Designing an antibody Fv against a Micromonospora anti-sigma factor antagonist

A lone glutamate on a strand is the only acidic residue in this site, which is otherwise rich in arginines and hydrophobic helix side chains. The target is an anti-sigma factor antagonist from an unclassified Micromonospora, possibly just one domain of it. Every structure and binding outcome here is a computed prediction, with nothing measured.

Target sequence: MEHSGERFHVVTDVHDHMVELRPVGEIDIASVAAFRAALWAAPARPVLRVDLSGVRLLSAAGVRALVATHLRVRARGGELVLTDPDPVVARVLRVTGLHRVLPVRCSDRAPALAGHTRELVACAA

Starting Fv: VH: EVQLQESGPGLVQPSQSLSITCTVSGFSRNILIVHWVRQSPGKGLEWLGVILDDGETYYNAAFISRLSISKDNSKSQVFFKMNSLQTNDTAIYFCVRDGRFIGAFDYWGQGTLVTVSA VL: DVLMTQTPLSLPVSLGDQASISCRSSQTLLGSSGNTYLEWYLQKPGQSPKLLIYKVSNRASGVPDRFSGSGSGTDFTLKISRVEAADLGVYYCFQGLTPPYTFGGGTKLEIK

Predicted structure:
């Protein structure tokens, strides 16, 4: 049985000052090429925001794609920002140390566990 | 250990072109992003441009009409070309690795002096 | 372009003294990430510049703790608590926020 809502895809919204990318599904060996392509195709703007709220799995290859994108975006004067990782993805960011390189933000709809921990935690919303 | 080394002509006549090769060696990463910076007595340090890992370039607008940066990933080499040199282009030219995890420029080449003189 | 203004141009010191170098940018160096992209480089005679401080106050690997950076917005300071002979050279501030990336004019730290 096929789950069409579980197929990996990337939603892209382009604004004057920002590109928003929303990968949905699992970022793994089978899907990472599509993820890299979306990151690469994003038009240059001061901010590239990657909304992780739809990501159920982030592989090592996915982490490397984010690192490569960070380096390219910073070299041209832009900033890569990650938002709204769920608990599984947040653990990957913490274990790999990527949260110390890239800003990770929660949406303003629900505050994270502010003031309770010194490590990255998943966003409440 | 990452090392960058510039190889250039030394002396160039006015109106001629400058070509410099930057060779990167050591514990190189899969991602190679290289900036070019020059240093002159009158203007100090000036950023000239950058080439990204995919070959895309960004140039300082003051130089964009006469500057071209390219690379050969298989040889870990970056090529700098600047046209229409004048005496005020006399400077030490550096290639510099992008170190965006730790500062903008974490490894510098030794620099190559280019003198523009009739 | 972001103008980076350093003062003083020359700073004569005695070994063991404290030194303080000022850098002012023509616009804020605060990015949307909350990082401030102000850096300090030291160029010793006959050498290439070397990174000392990034993101205002973080020492690069191998930089002694007598070097400290501070500031925010447009006003930044590098302090050396006890100057040693190895610290002599020209100090440059640098903005990495937006192209064209720009350097200050330099401050020469030299013996009185």

Numbering runs sequentially along each chain rather than following an antibody scheme. Binder residues are marked VH or VL, and the rest belong to the target.

In the starting model, VH lies against the helix carrying L71, R72 and A75, while VL CDR-L1 hydrogen-bonds to E79. Each mutant is built on the best design so far, the incumbent, and compared with it.

Mutant 1. VH Y58N with VL S33D/Y101F ranks far lower than the start. No reliable pose emerges, so only the old contacts offer clues. VL S33 hydrogen-bonds to E79, and an aspartate there would probably repel that carboxylate. VL Y101F removes the hydroxyl that bonds to the backbone of R74, A75 and G77, while VH Y58N takes a ring away from R76.

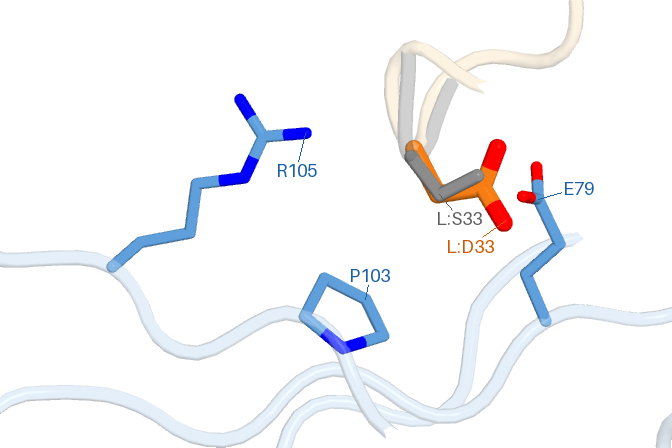
VL S33D laid onto the earlier pose near target E79, P103 and R105, with the old side chain gray, the new one orange and target residues blue. The close-ups each come from a single predicted structure, whose polar contacts are dashed; the description keeps to bonds found in a majority of the models.

Mutant 2. With VH D54E/R100Y/F101L and VL S32K, the modelled interaction gets much weaker, and the placement is again uncertain. The edits disturb VH D54's hydrogen bond to W40, VH R100's contact with R74, VH F101's packing on V67, H70 and V101, and VL S32's bonds to E79. A lysine near E79 sounds attractive, but its own effect cannot be separated out.

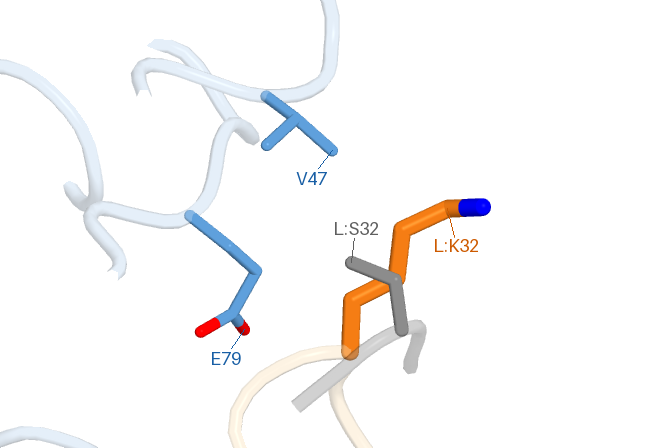
VL S32K with target V47 and E79.

Mutant 3. VH H35W/L52E plus VL Y37W/Y101E falls far below the incumbent, without a dependable pose. VL Y37 normally lies against R74 and hydrogen-bonds to E79, a geometry tryptophan may not reproduce. The glutamates replace VH L52, which rests on R72, and VL Y101. Adding acids to face a basic site is evidently not enough in this combination.

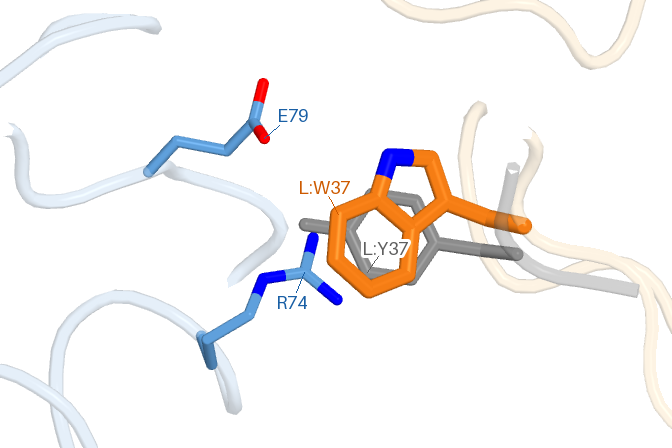
VL Y37W overlaid on the earlier pose, beside target R74 and E79.

Mutant 4. For VH I33F/Y58F/D98E and VL Y101F, the predicted interaction is far weaker. VH I33 already sits against L71, R72 and A75, and VH D98 grazes A75, so enlarging both may crowd the helix. With no trustworthy pose, that remains a guess. The starting design is still the incumbent.

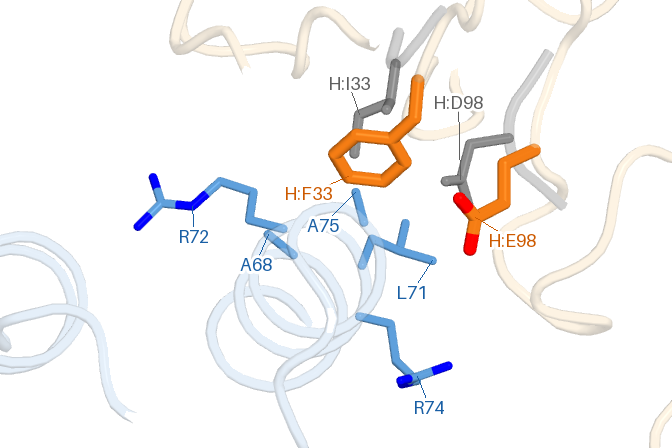
VH I33F/D98E placed on the earlier pose, with target A68, L71, R72, R74 and A75.

Mutant 5. VH Y58V with VL S32P/Y101W ranks higher and becomes the incumbent. VL W101 trades the tyrosine's backbone hydrogen bonds for packing on R74 and A75, so that hydroxyl is dispensable here. VL P32 similarly swaps hydrogen bonds to E79 for packing against V47 and E79. VH V58 largely withdraws from R76, which now forms a salt bridge with VH E56. Better nonpolar fit may explain the gain, though no single edit can claim it.

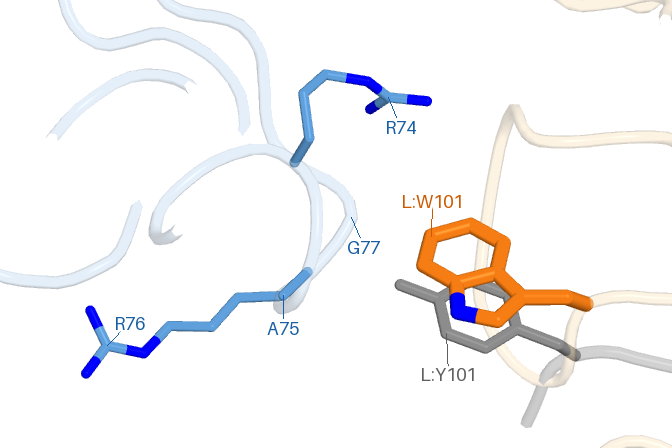
VL Y101W with target R74, A75, R76 and G77.

Mutant 6. The modelled interaction weakens sharply with VH I33R/F101V and VL Y37R, and no convincing pose remains. VH F101 had been covering V67, L98 and V101, a hydrophobic patch that valine is probably too short to fill. The new arginines replace side chains that rest on L71 and R74, bringing positive charge toward an already basic surface.

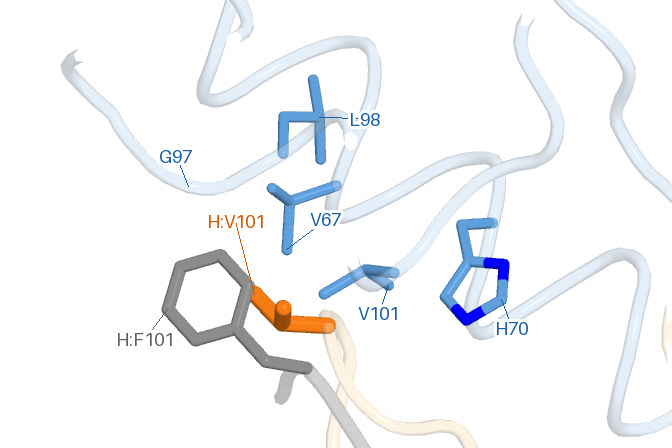
VH F101V superposed on the earlier pose, near target V67, H70, G97, L98 and V101.

Mutant 7. VH E56G and VL N35S/G96T make the modelled interaction stronger, and all are carried forward. The contacts do not show why. VH G56 gives up the salt bridge to R76, VL S35 only brushes E79, and VL T96 keeps the backbone hydrogen bond to R74 that glycine made. The design can evidently do without that particular salt bridge.

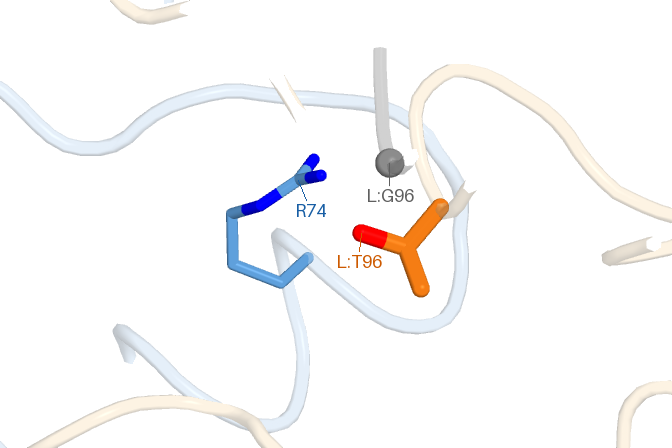
VL G96T beside target R74.

Mutant 8. VH I33S/D98N with VL G31S/P99Q ranks higher and takes over as incumbent. VL S31 adds a hydrogen bond to E79, and VL Q99 exchanges proline's packing on R76 for a hydrogen bond to the A75 backbone. VH S33 eases off L71 as VH N98 settles against it. Nearby, VH L52 gains contact with A75, and VH D54 packs on R72 and pairs with R76. These additions plausibly outweigh the packing lost between VH F101 and V101 and between VL P32 and V47.

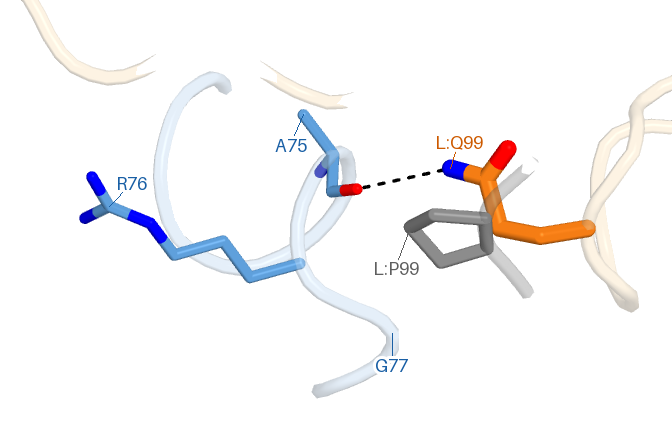
VL P99Q with target A75, R76 and G77.

Mutant 9. VH I31F/G56N plus VL Y54R ranks much lower. Neither VH edit makes a firm contact, while VL R54, a framework residue, puts positive charge close to target R100. Repulsion there may explain why VL K55 loses its hydrogen bond to that residue's backbone. The contacts of VH L52 with A75 and VH D54 with R72 also disappear.

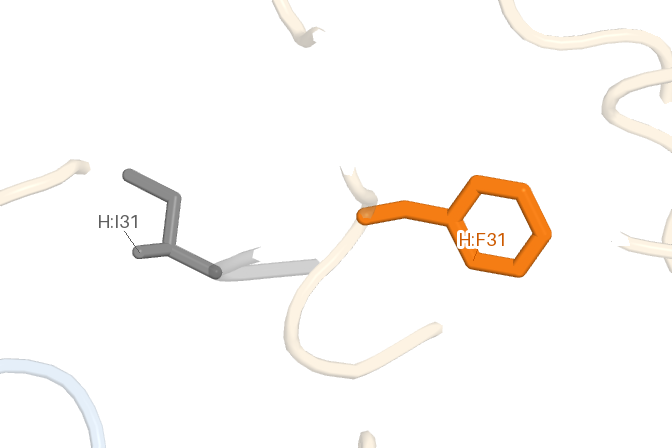
VH I31F, with the old binder laid onto the new pose and no target residue close enough to draw.

Mutant 10. The predicted interaction gets weaker with VH N30S/R100L and VL Y37P. VH L100 looks sensible, replacing a like-charge approach to R64 with packing on V67, and VH position 30 stays clear of the target. However, VL P37 loses the tyrosine's hold on E79 and scarcely reaches R74, and VL K55 lets go of the V101 backbone. Losing the tyrosine is the likelier cost.

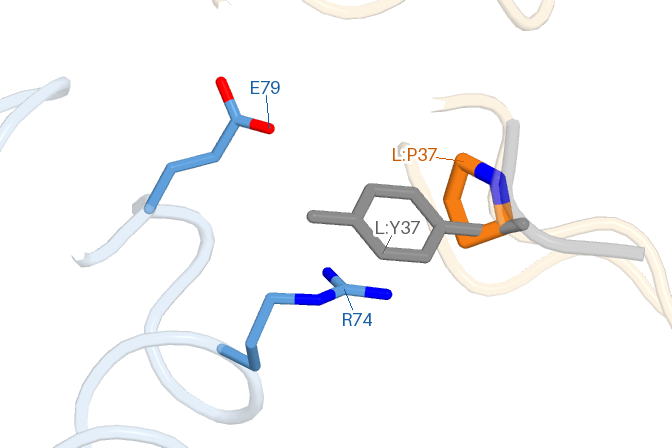
VL Y37P with target R74 and E79.

Mutant 11. VH N30D/L52F/D53G with VL S33N lands far below the incumbent. VL N33 still bonds to E79 and R105 and reaches V81, VH F52 covers the same residues as leucine, and VH D30 makes no lasting contact. The clear losses are ionic: VH G53 cannot pair with R72, and VH D54 leaves both R72 and R76. That suggests the adjacent aspartates matter more than the new packing, which includes VH V58 on A75.

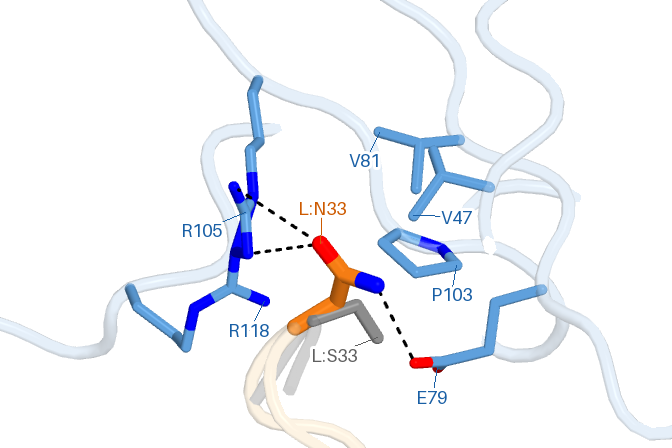
VL S33N among target V47, E79, V81, P103 and R105.

Mutant 12. VL S35L/Y37P/N58S ranks lower. VL L35 picks up packing on R74, but VL P37 again drops the contacts with E79, and VL K55 again loses the V101 backbone. VL S58 gives up only a glancing contact with target R100. Leucine on R74 apparently cannot stand in for a tyrosine that spans both R74 and E79.

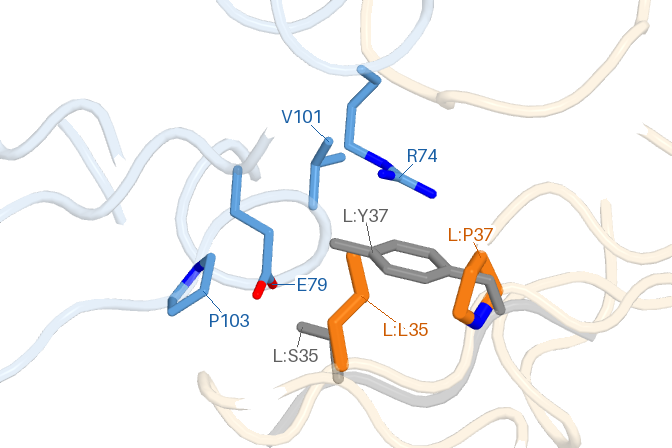
VL Y37P/S35L with target R74, E79, V101 and P103.

Mutant 13. VH N30D with VL S31G/Y37R weakens the modelled interaction. VL R37 forms a salt bridge with E79 and still lies against R74, but that puts like charges side by side, which may cancel the benefit. VL G31 loses its hydrogen bond to E79, and VH D30 only skims R64. VL P32 gains packing on P46, V47 and E79, while the contacts of VH D54 with R72 and VL K55 with V101 go.

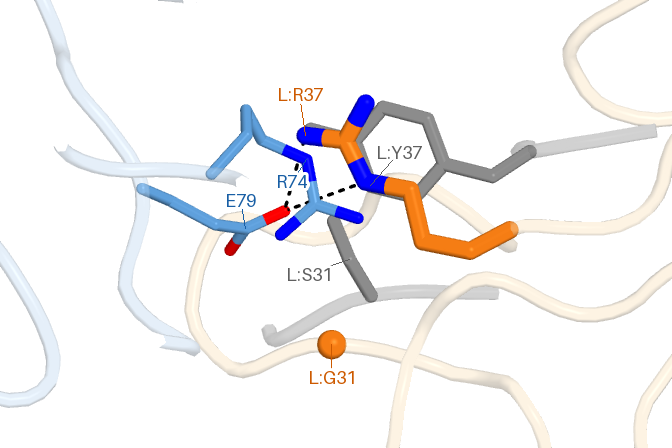
VL Y37R/S31G beside target R74 and E79.

Mutant 14. With VH L32Y/G56E and VL P32S, the design ranks lower. VH E56 recovers its salt bridge with R76, and VH I31 gains packing on R64, V67 and A68. Meanwhile VH D53 loses R72, VH L52 leaves R76 and VH D54 leaves W40, so the glutamate's pairing may come at the expense of the rest of CDR-H2. VH Y32 and VL S32 make only faint contacts.

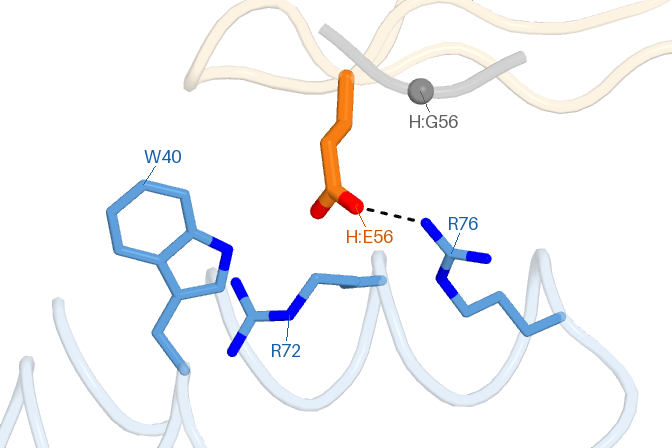
VH G56E with target W40, R72 and R76.

The best design overall is mutant 8, carrying VH I33S/E56G/Y58V/D98N and VL G31S/S32P/N35S/G96T/P99Q/Y101W. It ranks far higher than the start, and its interface is predicted with confidence.

Final Fv: VH: EVQLQESGPGLVQPSQSLSITCTVSGFSRNILSVHWVRQSPGKGLEWLGVILDDGGTVYNAAFISRLSISKDNSKSQVFFKMNSLQTNDTAIYFCVRNGRFIGAFDYWGQGTLVTVSA VL: DVLMTQTPLSLPVSLGDQASISCRSSQTLLSPSGSTYLEWYLQKPGQSPKLLIYKVSNRASGVPDRFSGSGSGTDFTLKISRVEAADLGVYYCFQTLTQPWTFGGGTKLEIK

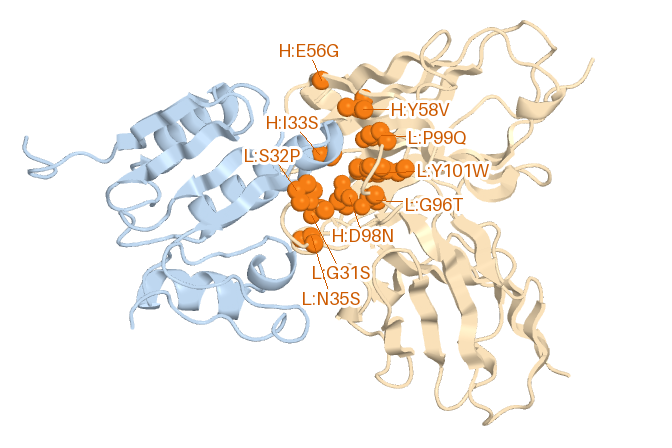
The final complex, with the target pale blue, the binder pale orange and side chains that differ from the start as orange spheres.

So what does this target want? Since edits always came in groups, individual preferences are inferences. Around E79, the predictions favor neutral hydrogen-bond donors: serines at VL 31 and 33, and a tyrosine at VL 37 that also lies along R74. For R72 and R76, they favor aspartates at VH 53 and 54, with VH L52 packed alongside. The hydrophobic surface suits VH F101 on V63 and V67, VL W101 on A75, and a modest VH N98 on L71. Exposed target backbone offers further anchors for VL K55, T96 and Q99.

The predictions argue against replacing VL Y37, shrinking VH F101, enlarging VH 33, or placing like charges beside E79, R74 or target R100. They also give no support to adding a salt bridge at the cost of the contacts around it.